Side-chain changes in a nanobody directed at a RING-type domain

The site on this eumetazoan RING-type domain-containing protein posed a mixed chemical problem. A binder had to cover cysteines and aliphatic side chains while accommodating exposed backbone, a glutamine and charged residues on neighbouring helices. Every structure and binding effect described here came from computer modelling, not from measurement.

Target sequence: MHIDMLMERRIKLEALNNHIICTICQGYLIDATTVTECLHTFCKSCLVKHLEENNTCPTCQQVIHQSHPLNYISFDRTMQDIVYKLVPELQDSEFLEQTTVVGYFPTP

Starting nanobody: EVQLVESGGGLVQAGGSLRLSCAASGSIFSLSINRWYRQAPGKQRELVASIFVTGNTEYVDSVKGRFTISRDNAENTLYLQMNSLKPEDTAVYYCWDFNPLRGTDDYWGQGTQVTVSS

Modelled complex:
């Protein structure tokens, strides 16, 4: 594969994004939550909402648990820290959304 | 509280076009997944089109090439451009919003009627 400087940078960013993107919403991971058996990671809200109607991992379709799938997912602090280090602007965007939408710090 | 108001429905001849709009308050669409659903009389509500946080889009096979979902994040407005309409497209069309930052709740509009005459 021939890679110049711009192509190499693009490939590196794409490879990193594949690890820090939620496949349900296609945004960066928010409250990164990992299925403990298959180790696939999603936004907490996206995964919890998916599990309201399904009991499978959205990526690999493995059954997480027949009746209590929420007991087999957990917050992944390491993954979330990686996301924030790679996309530092994400914390600013999340803060703005949370303060605007929930009204704690209302927008004029 | 998110409120969604659809508009742009109506009666149109087969082969015609309509553009649906969904105006939102209390949501930031640039951080959301948005969808259009439809429900024909006596049938289950079905997904029509999705637009993801990245702006990527997906469509049910029956509308591919005829319908286009889009949104204006600055105006918090979701659109569905419907071309080459068929009588089978007759339904109430619903706007849908889900923002992962606000927990698991999703929100629905009240719907707008689309009727396609042959």
């Amino acid at each position: 594969m021939h890679i110049d400087m711009l192509m190499e940078r693009r490939i590196k960013l794409e490879a990193l994004n594949n690890h820090i993107i939620c496949t349900i919403c296609q945004g960066y991971l928010i409250d990164a939550t990992t299925v403990t058996e298959c180790l696939h990671t999603f936004c907490k809200s996206c995964l919890v909402k998916h599990l309201e109607e399904n009991n499978t991992c959205p990526t690999c379709q493995q059954v997480i648990h027949q009746s209590h799938p929420l007991n087999y997912i957990s917050f992944d602090r390491t993954m979330q820290d990686i996301v924030y280090k790679l996309v530092p602007e994400l914390q600013d965007s999340e803060f703005l959304e949370q303060t605007t939408v929930v009204g704690y710090f209302p927008t004029p | 509280e998110v409120q969604l108001v659809e508009s742009g429905g109506g009666l149109v001849q087969a082969g015609g076009s309509l553009r649906l709009s969904c105006a939102a308050s209390g949501s930031i669409f640039s951080l959301s997944i948005n969808r259009w659903y439809r429900q024909a009389p006596g049938k289950q509500r079905e997904l029509v089109a999705s637009i993801f946080v990245t702006g990527n889009t997906e469509y049910v096979d029956s509308v591919k090439g005829r319908f286009t979902i889009s949104r204006d994040n600055a105006e918090n407005t979701l659109y569905l451009q419907m071309n080459s309409l068929k009588p089978e497209d007759t339904a109430v069309y619903y706007c849908w919003d889900f923002n992962p930052l606000r927990g698991t709740d999703d929100y629905w509009g009240q719907g707008t009627q689309v009727t396609v005459s042959s």

Residues were numbered sequentially along each chain, not by an antibody scheme. Initially, the binder's CDR2 lay against the target loop C25–G27, CDR3 reached from that loop to target S45–K49 and E97, and CDR1 also met target E97. Each mutant was made from, and compared with, the best design so far.

1. T104→P altered a CDR3 threonine that contacted target V48 and K49 and hydrogen-bonded to K49 through its backbone. Predicted binding was essentially unchanged, and the change was not kept. Proline retained only the V48 contact, and binder G103 lost its backbone hydrogen bond to target S45, suggesting that these bonds were dispensable here.

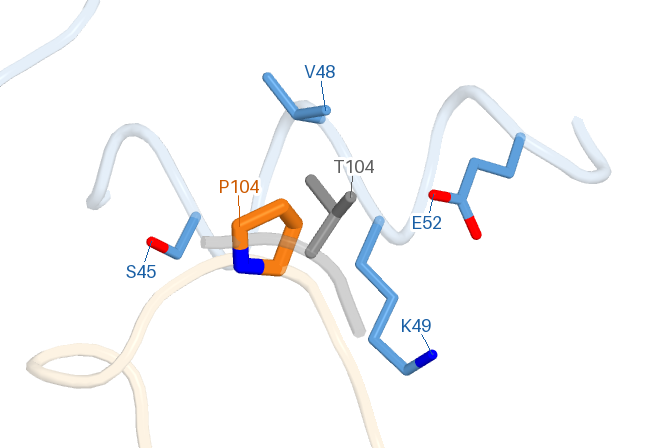
T104→P with target S45, V48, K49 and E52; in close-ups the old side chain is gray, the new one orange and target residues blue. Each close-up shows one of several predicted models, with close polar atoms joined by dashes; only those that persist from model to model count as bonds in the text.

2. F52→I replaced a CDR2 ring that rested against target C25 and Q26. Predicted affinity fell. The nanobody adopted a different pose, with isoleucine touching only Q26. The broad aromatic face may have helped seat CDR2 on this loop.

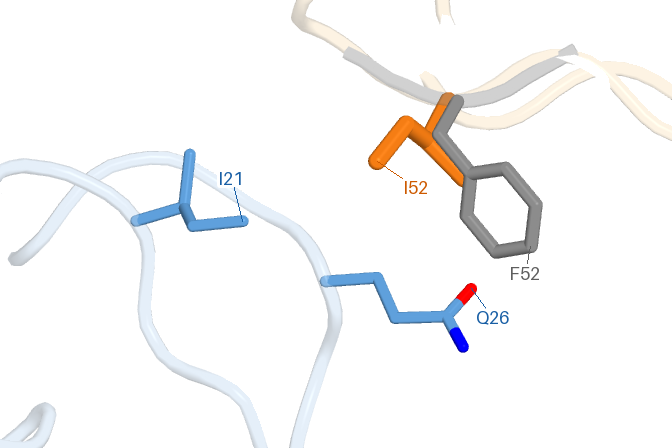
F52→I with target I21 and Q26, the old binder laid onto the new pose.

3. P100→G removed a CDR3 proline that lay against target C25 and C46, its backbone hydrogen-bonded to target S45. Predicted binding was greatly reduced, and no reliable complex emerged. Glycine presumably left the cysteines uncovered and made the loop more flexible.

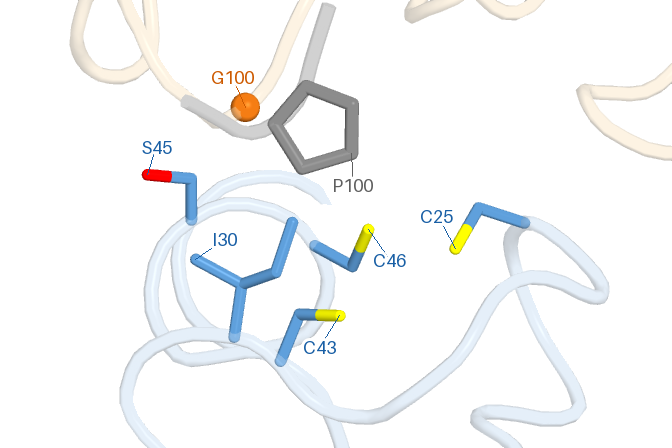
P100→G with target C25, I30, C43, S45 and C46.

4. G103→D added a carboxylate at a CDR3 position whose backbone bonded to target S45. The change was predicted to be very harmful, leaving the binder without a dependable placement. The turn may have needed glycine's conformational freedom, or lacked room for a charged side chain.

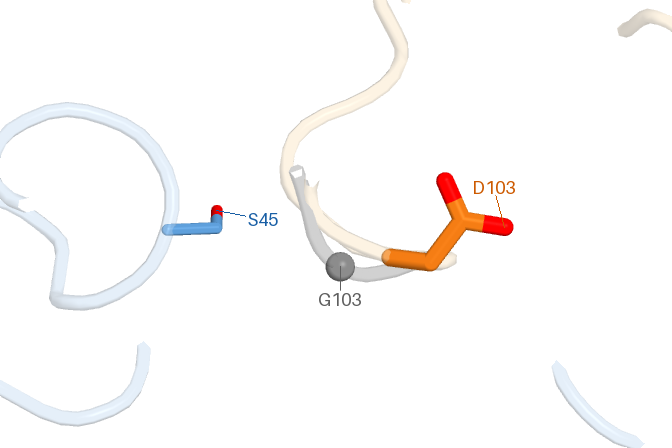
G103→D with target S45.

5. F98→H exchanged a CDR3 ring that contacted target S45, C46 and K49. It was predicted to be harmless but offered no gain, and F98 stayed. Histidine touched only S45, now with a hydrogen bond, while binder L31 and P100 gained contacts with target F105 and I30, respectively. These gains may have offset the lost packing.

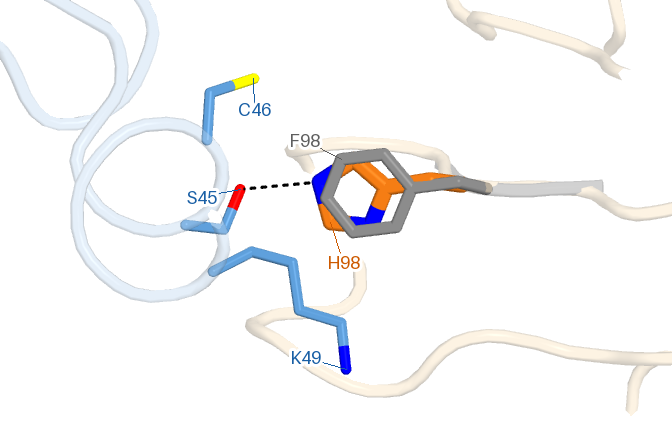
F98→H with target S45, C46 and K49.

6. N56→Y/R102→Y replaced a CDR2 asparagine hydrogen-bonded to target Q26 and a CDR3 arginine that only grazed target E97 and V101. Predicted binding was far weaker, with no trustworthy pose. Loss of the Q26 bond or of positive charge near E97 could have contributed, but neither change was tested alone.

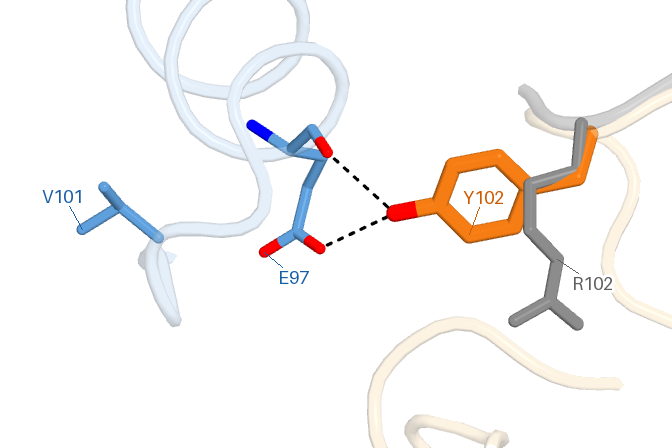
R102→Y with target E97 and V101.

7. N99→G/D106→S altered CDR3, where N99 hydrogen-bonded to target E97 and D106 formed a salt bridge with target K49. Predicted affinity fell steeply, and the complex could not be modelled with confidence. Polar links to separate helices were at stake, so this mutant alone could not assign the loss.

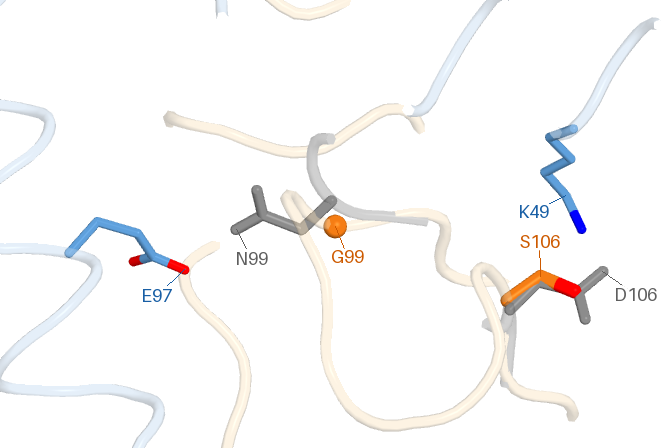
N99→G/D106→S with target K49 and E97, the mutant laid onto the earlier design's pose.

8. D106→S by itself removed the aspartate paired with target K49. Predicted binding held roughly steady, and the change was not adopted. Serine hydrogen-bonded to K49, apparently an adequate substitute for the salt bridge. This implicated N99→G, alone or in combination, in the preceding loss, perhaps through the missing E97 bond or a looser loop.

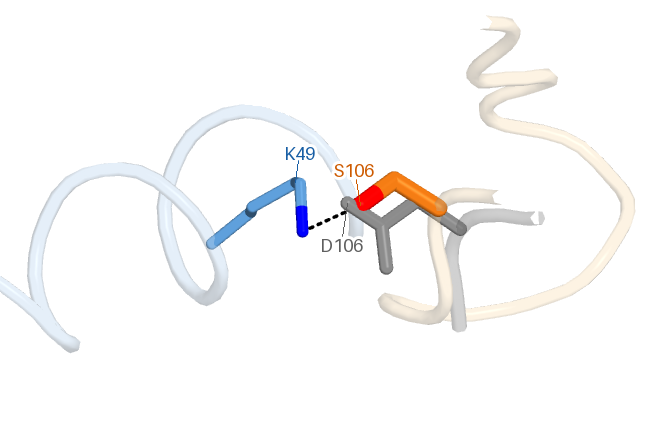
D106→S with target K49.

9. P100→R put a long, basic side chain in place of the proline that covered target C25 and C46 and bonded to S45. Predicted binding was improved, and this became the best design so far. Arginine preserved those interactions, additionally contacted target G27, I30 and C43, and hydrogen-bonded to the backbone of target Y28. Its aliphatic stem probably filled the space better while its tip satisfied an exposed carbonyl. Proline's rigidity was evidently not required.

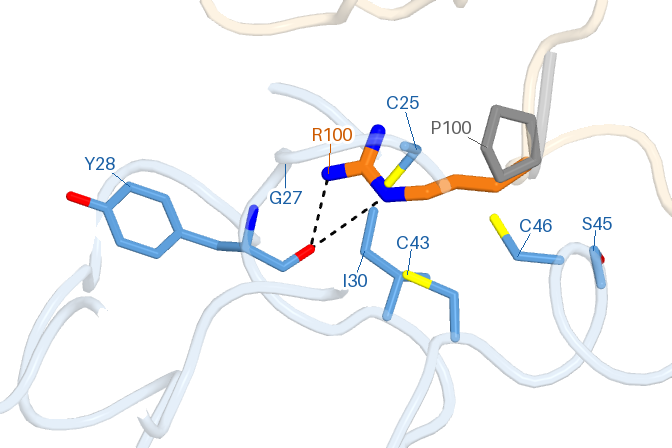
P100→R with target C25, G27, Y28, I30, C43, S45 and C46.

10. L31→N/R100→Y replaced a CDR1 leucine, then touching target S93, and the arginine lodged among the target cysteines and bonded to Y28. The pair was predicted to diminish binding severely, and no credible pose was found. Tyrosine might have fitted poorly where a flexible chain had reached, but the loss of leucine could also have mattered.

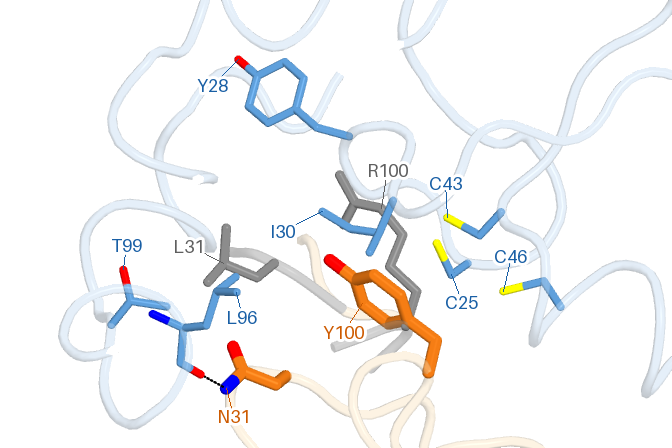
L31→N/R100→Y with target C25, Y28, I30, C43, C46, L96 and T99.

11. T54→N exchanged a CDR2 threonine that touched and hydrogen-bonded to target Q26. Predicted affinity rose, and the change was carried forward. Asparagine made the same kinds of contact, and binder L31 gained packing against target F105. An amide is a natural partner for glutamine, although the contacts did not clearly explain the gain.

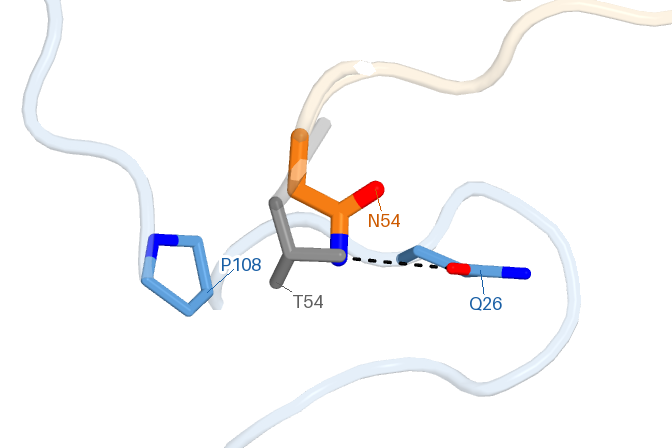
T54→N with target Q26 and P108.

12. I28→N/V53→I altered a CDR1 isoleucine lying against target E97 and a CDR2 valine that contacted target C25 and G27 and formed a backbone-to-backbone hydrogen bond with C25. Predicted binding was stronger, and both changes were kept. N28 only brushed E97, whereas I53 retained valine's interactions and reached target T107. Either the added packing or a more polar neighbour for the glutamate could have helped.

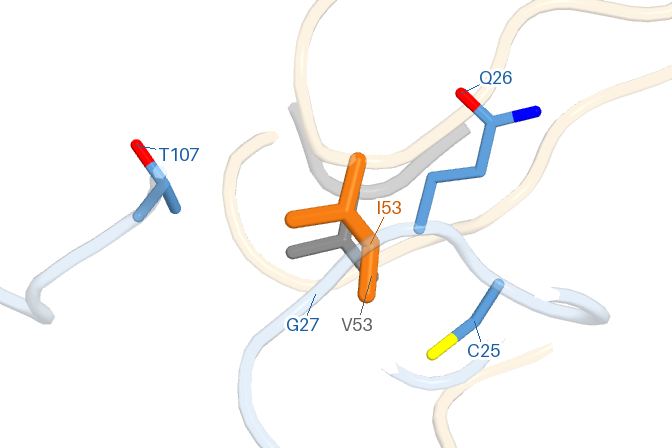
V53→I with target C25, Q26, G27 and T107.

13. R100→P/L101→F restored proline in place of the arginine bonded to target Y28 and enlarged a CDR3 leucine that contacted target I30, E97 and F105. Predicted binding was reduced. Proline gave up target Y28, I30 and C43, while phenylalanine kept I30 but traded E97 and F105 for target L90 and L96. Binder L31, I53 and T104 also lost contacts. The result agreed with the earlier advantage of arginine, leaving phenylalanine's own effect unresolved.

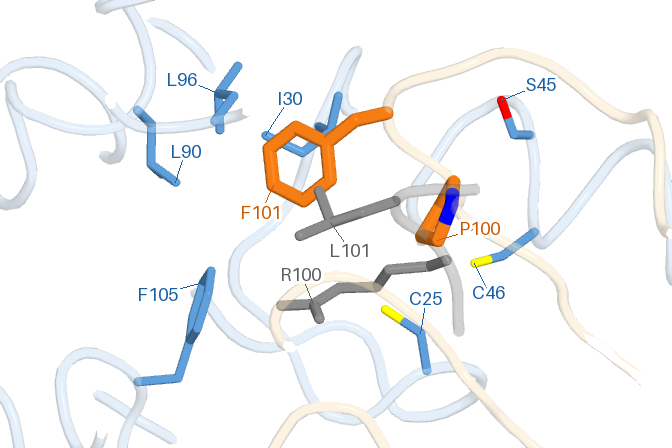
R100→P/L101→F with target C25, I30, S45, C46, L90, L96 and F105.

14. I53→F enlarged the CDR2 side chain that contacted target C25, G27 and T107. This was predicted to be harmful. The backbone bond survived, but the ring lay against target G27, F105 and T107 and no longer against C25. It was probably too bulky to sit close to the cysteine.

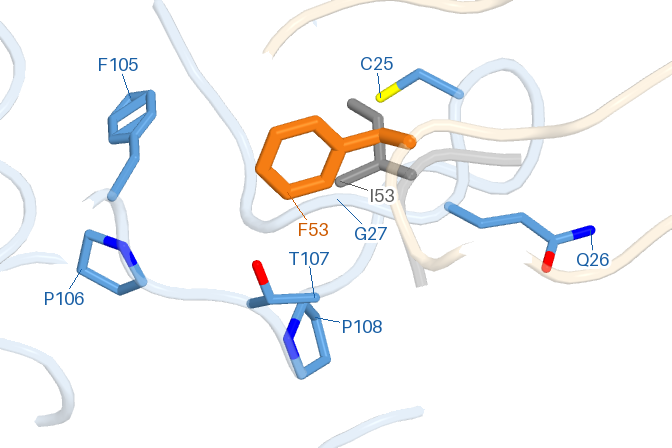
I53→F with target C25, Q26, G27, F105, P106, T107 and P108.

15. S30→G trimmed a CDR1 serine that made only glancing contact with target T107. Predicted affinity hardly moved, and serine was retained. Glycine was equally peripheral, so the hydroxyl appeared to contribute little.

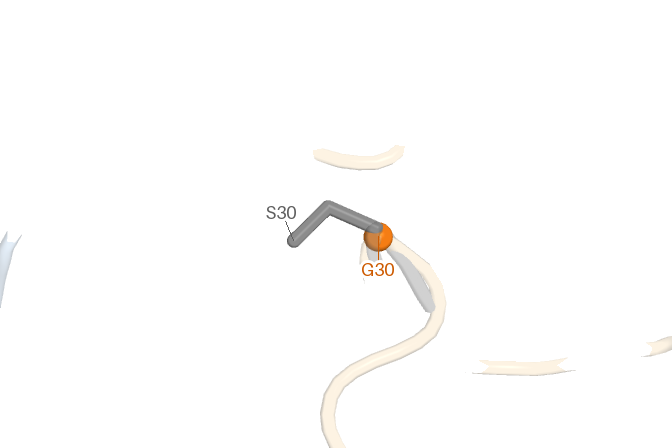
S30→G, with no target residue close enough to be drawn.

16. I53→L shifted the branch point of the side chain touching target C25, G27 and T107. Predicted binding was about the same, and isoleucine stayed. Leucine kept the backbone bond and the packing against C25 and G27 but lost T107. Covering the cysteine thus seemed to matter more than reaching the threonine.

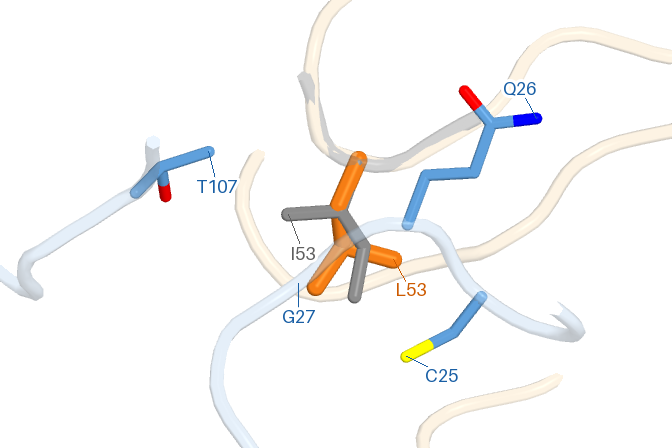
I53→L with target C25, Q26, G27 and T107.

The best design overall was mutant 12, carrying I28→N/V53→I/T54→N/P100→R. Its interface was modelled with confidence, and its predicted binding was far stronger than that of the starting nanobody.

Final nanobody: EVQLVESGGGLVQAGGSLRLSCAASGSNFSLSINRWYRQAPGKQRELVASIFINGNTEYVDSVKGRFTISRDNAENTLYLQMNSLKPEDTAVYYCWDFNRLRGTDDYWGQGTQVTVSS

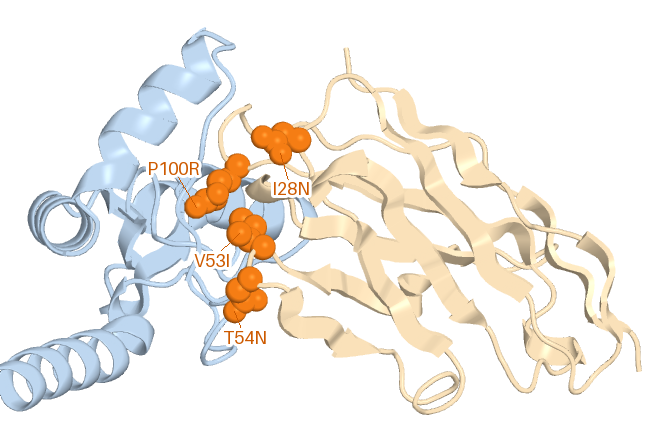
The final complex, with the target pale blue, the binder pale orange and side chains differing from the start as orange spheres.

The predictions favored a binder built around the target's cysteine patch and the adjoining loop. At binder position 100 they favored arginine, long enough to cover target C25, I30, C43 and C46 and to bond with the Y28 backbone. In CDR2 they favored phenylalanine at 52, a branched aliphatic residue at 53 against target C25, and asparagines at 54 and 56 facing target Q26, although position 56 was never varied alone. Binder L31 and L101 covered target E97 and F105, but their individual importance was not established.

The contacts along target S45–K49 were more forgiving, accepting histidine at binder position 98, proline at 104 and serine at 106, as peripheral position 30 accepted glycine. The predictions argued against glycine at 100, aspartate in place of G103, isoleucine at 52, phenylalanine at 53 and, less directly, glycine in place of N99.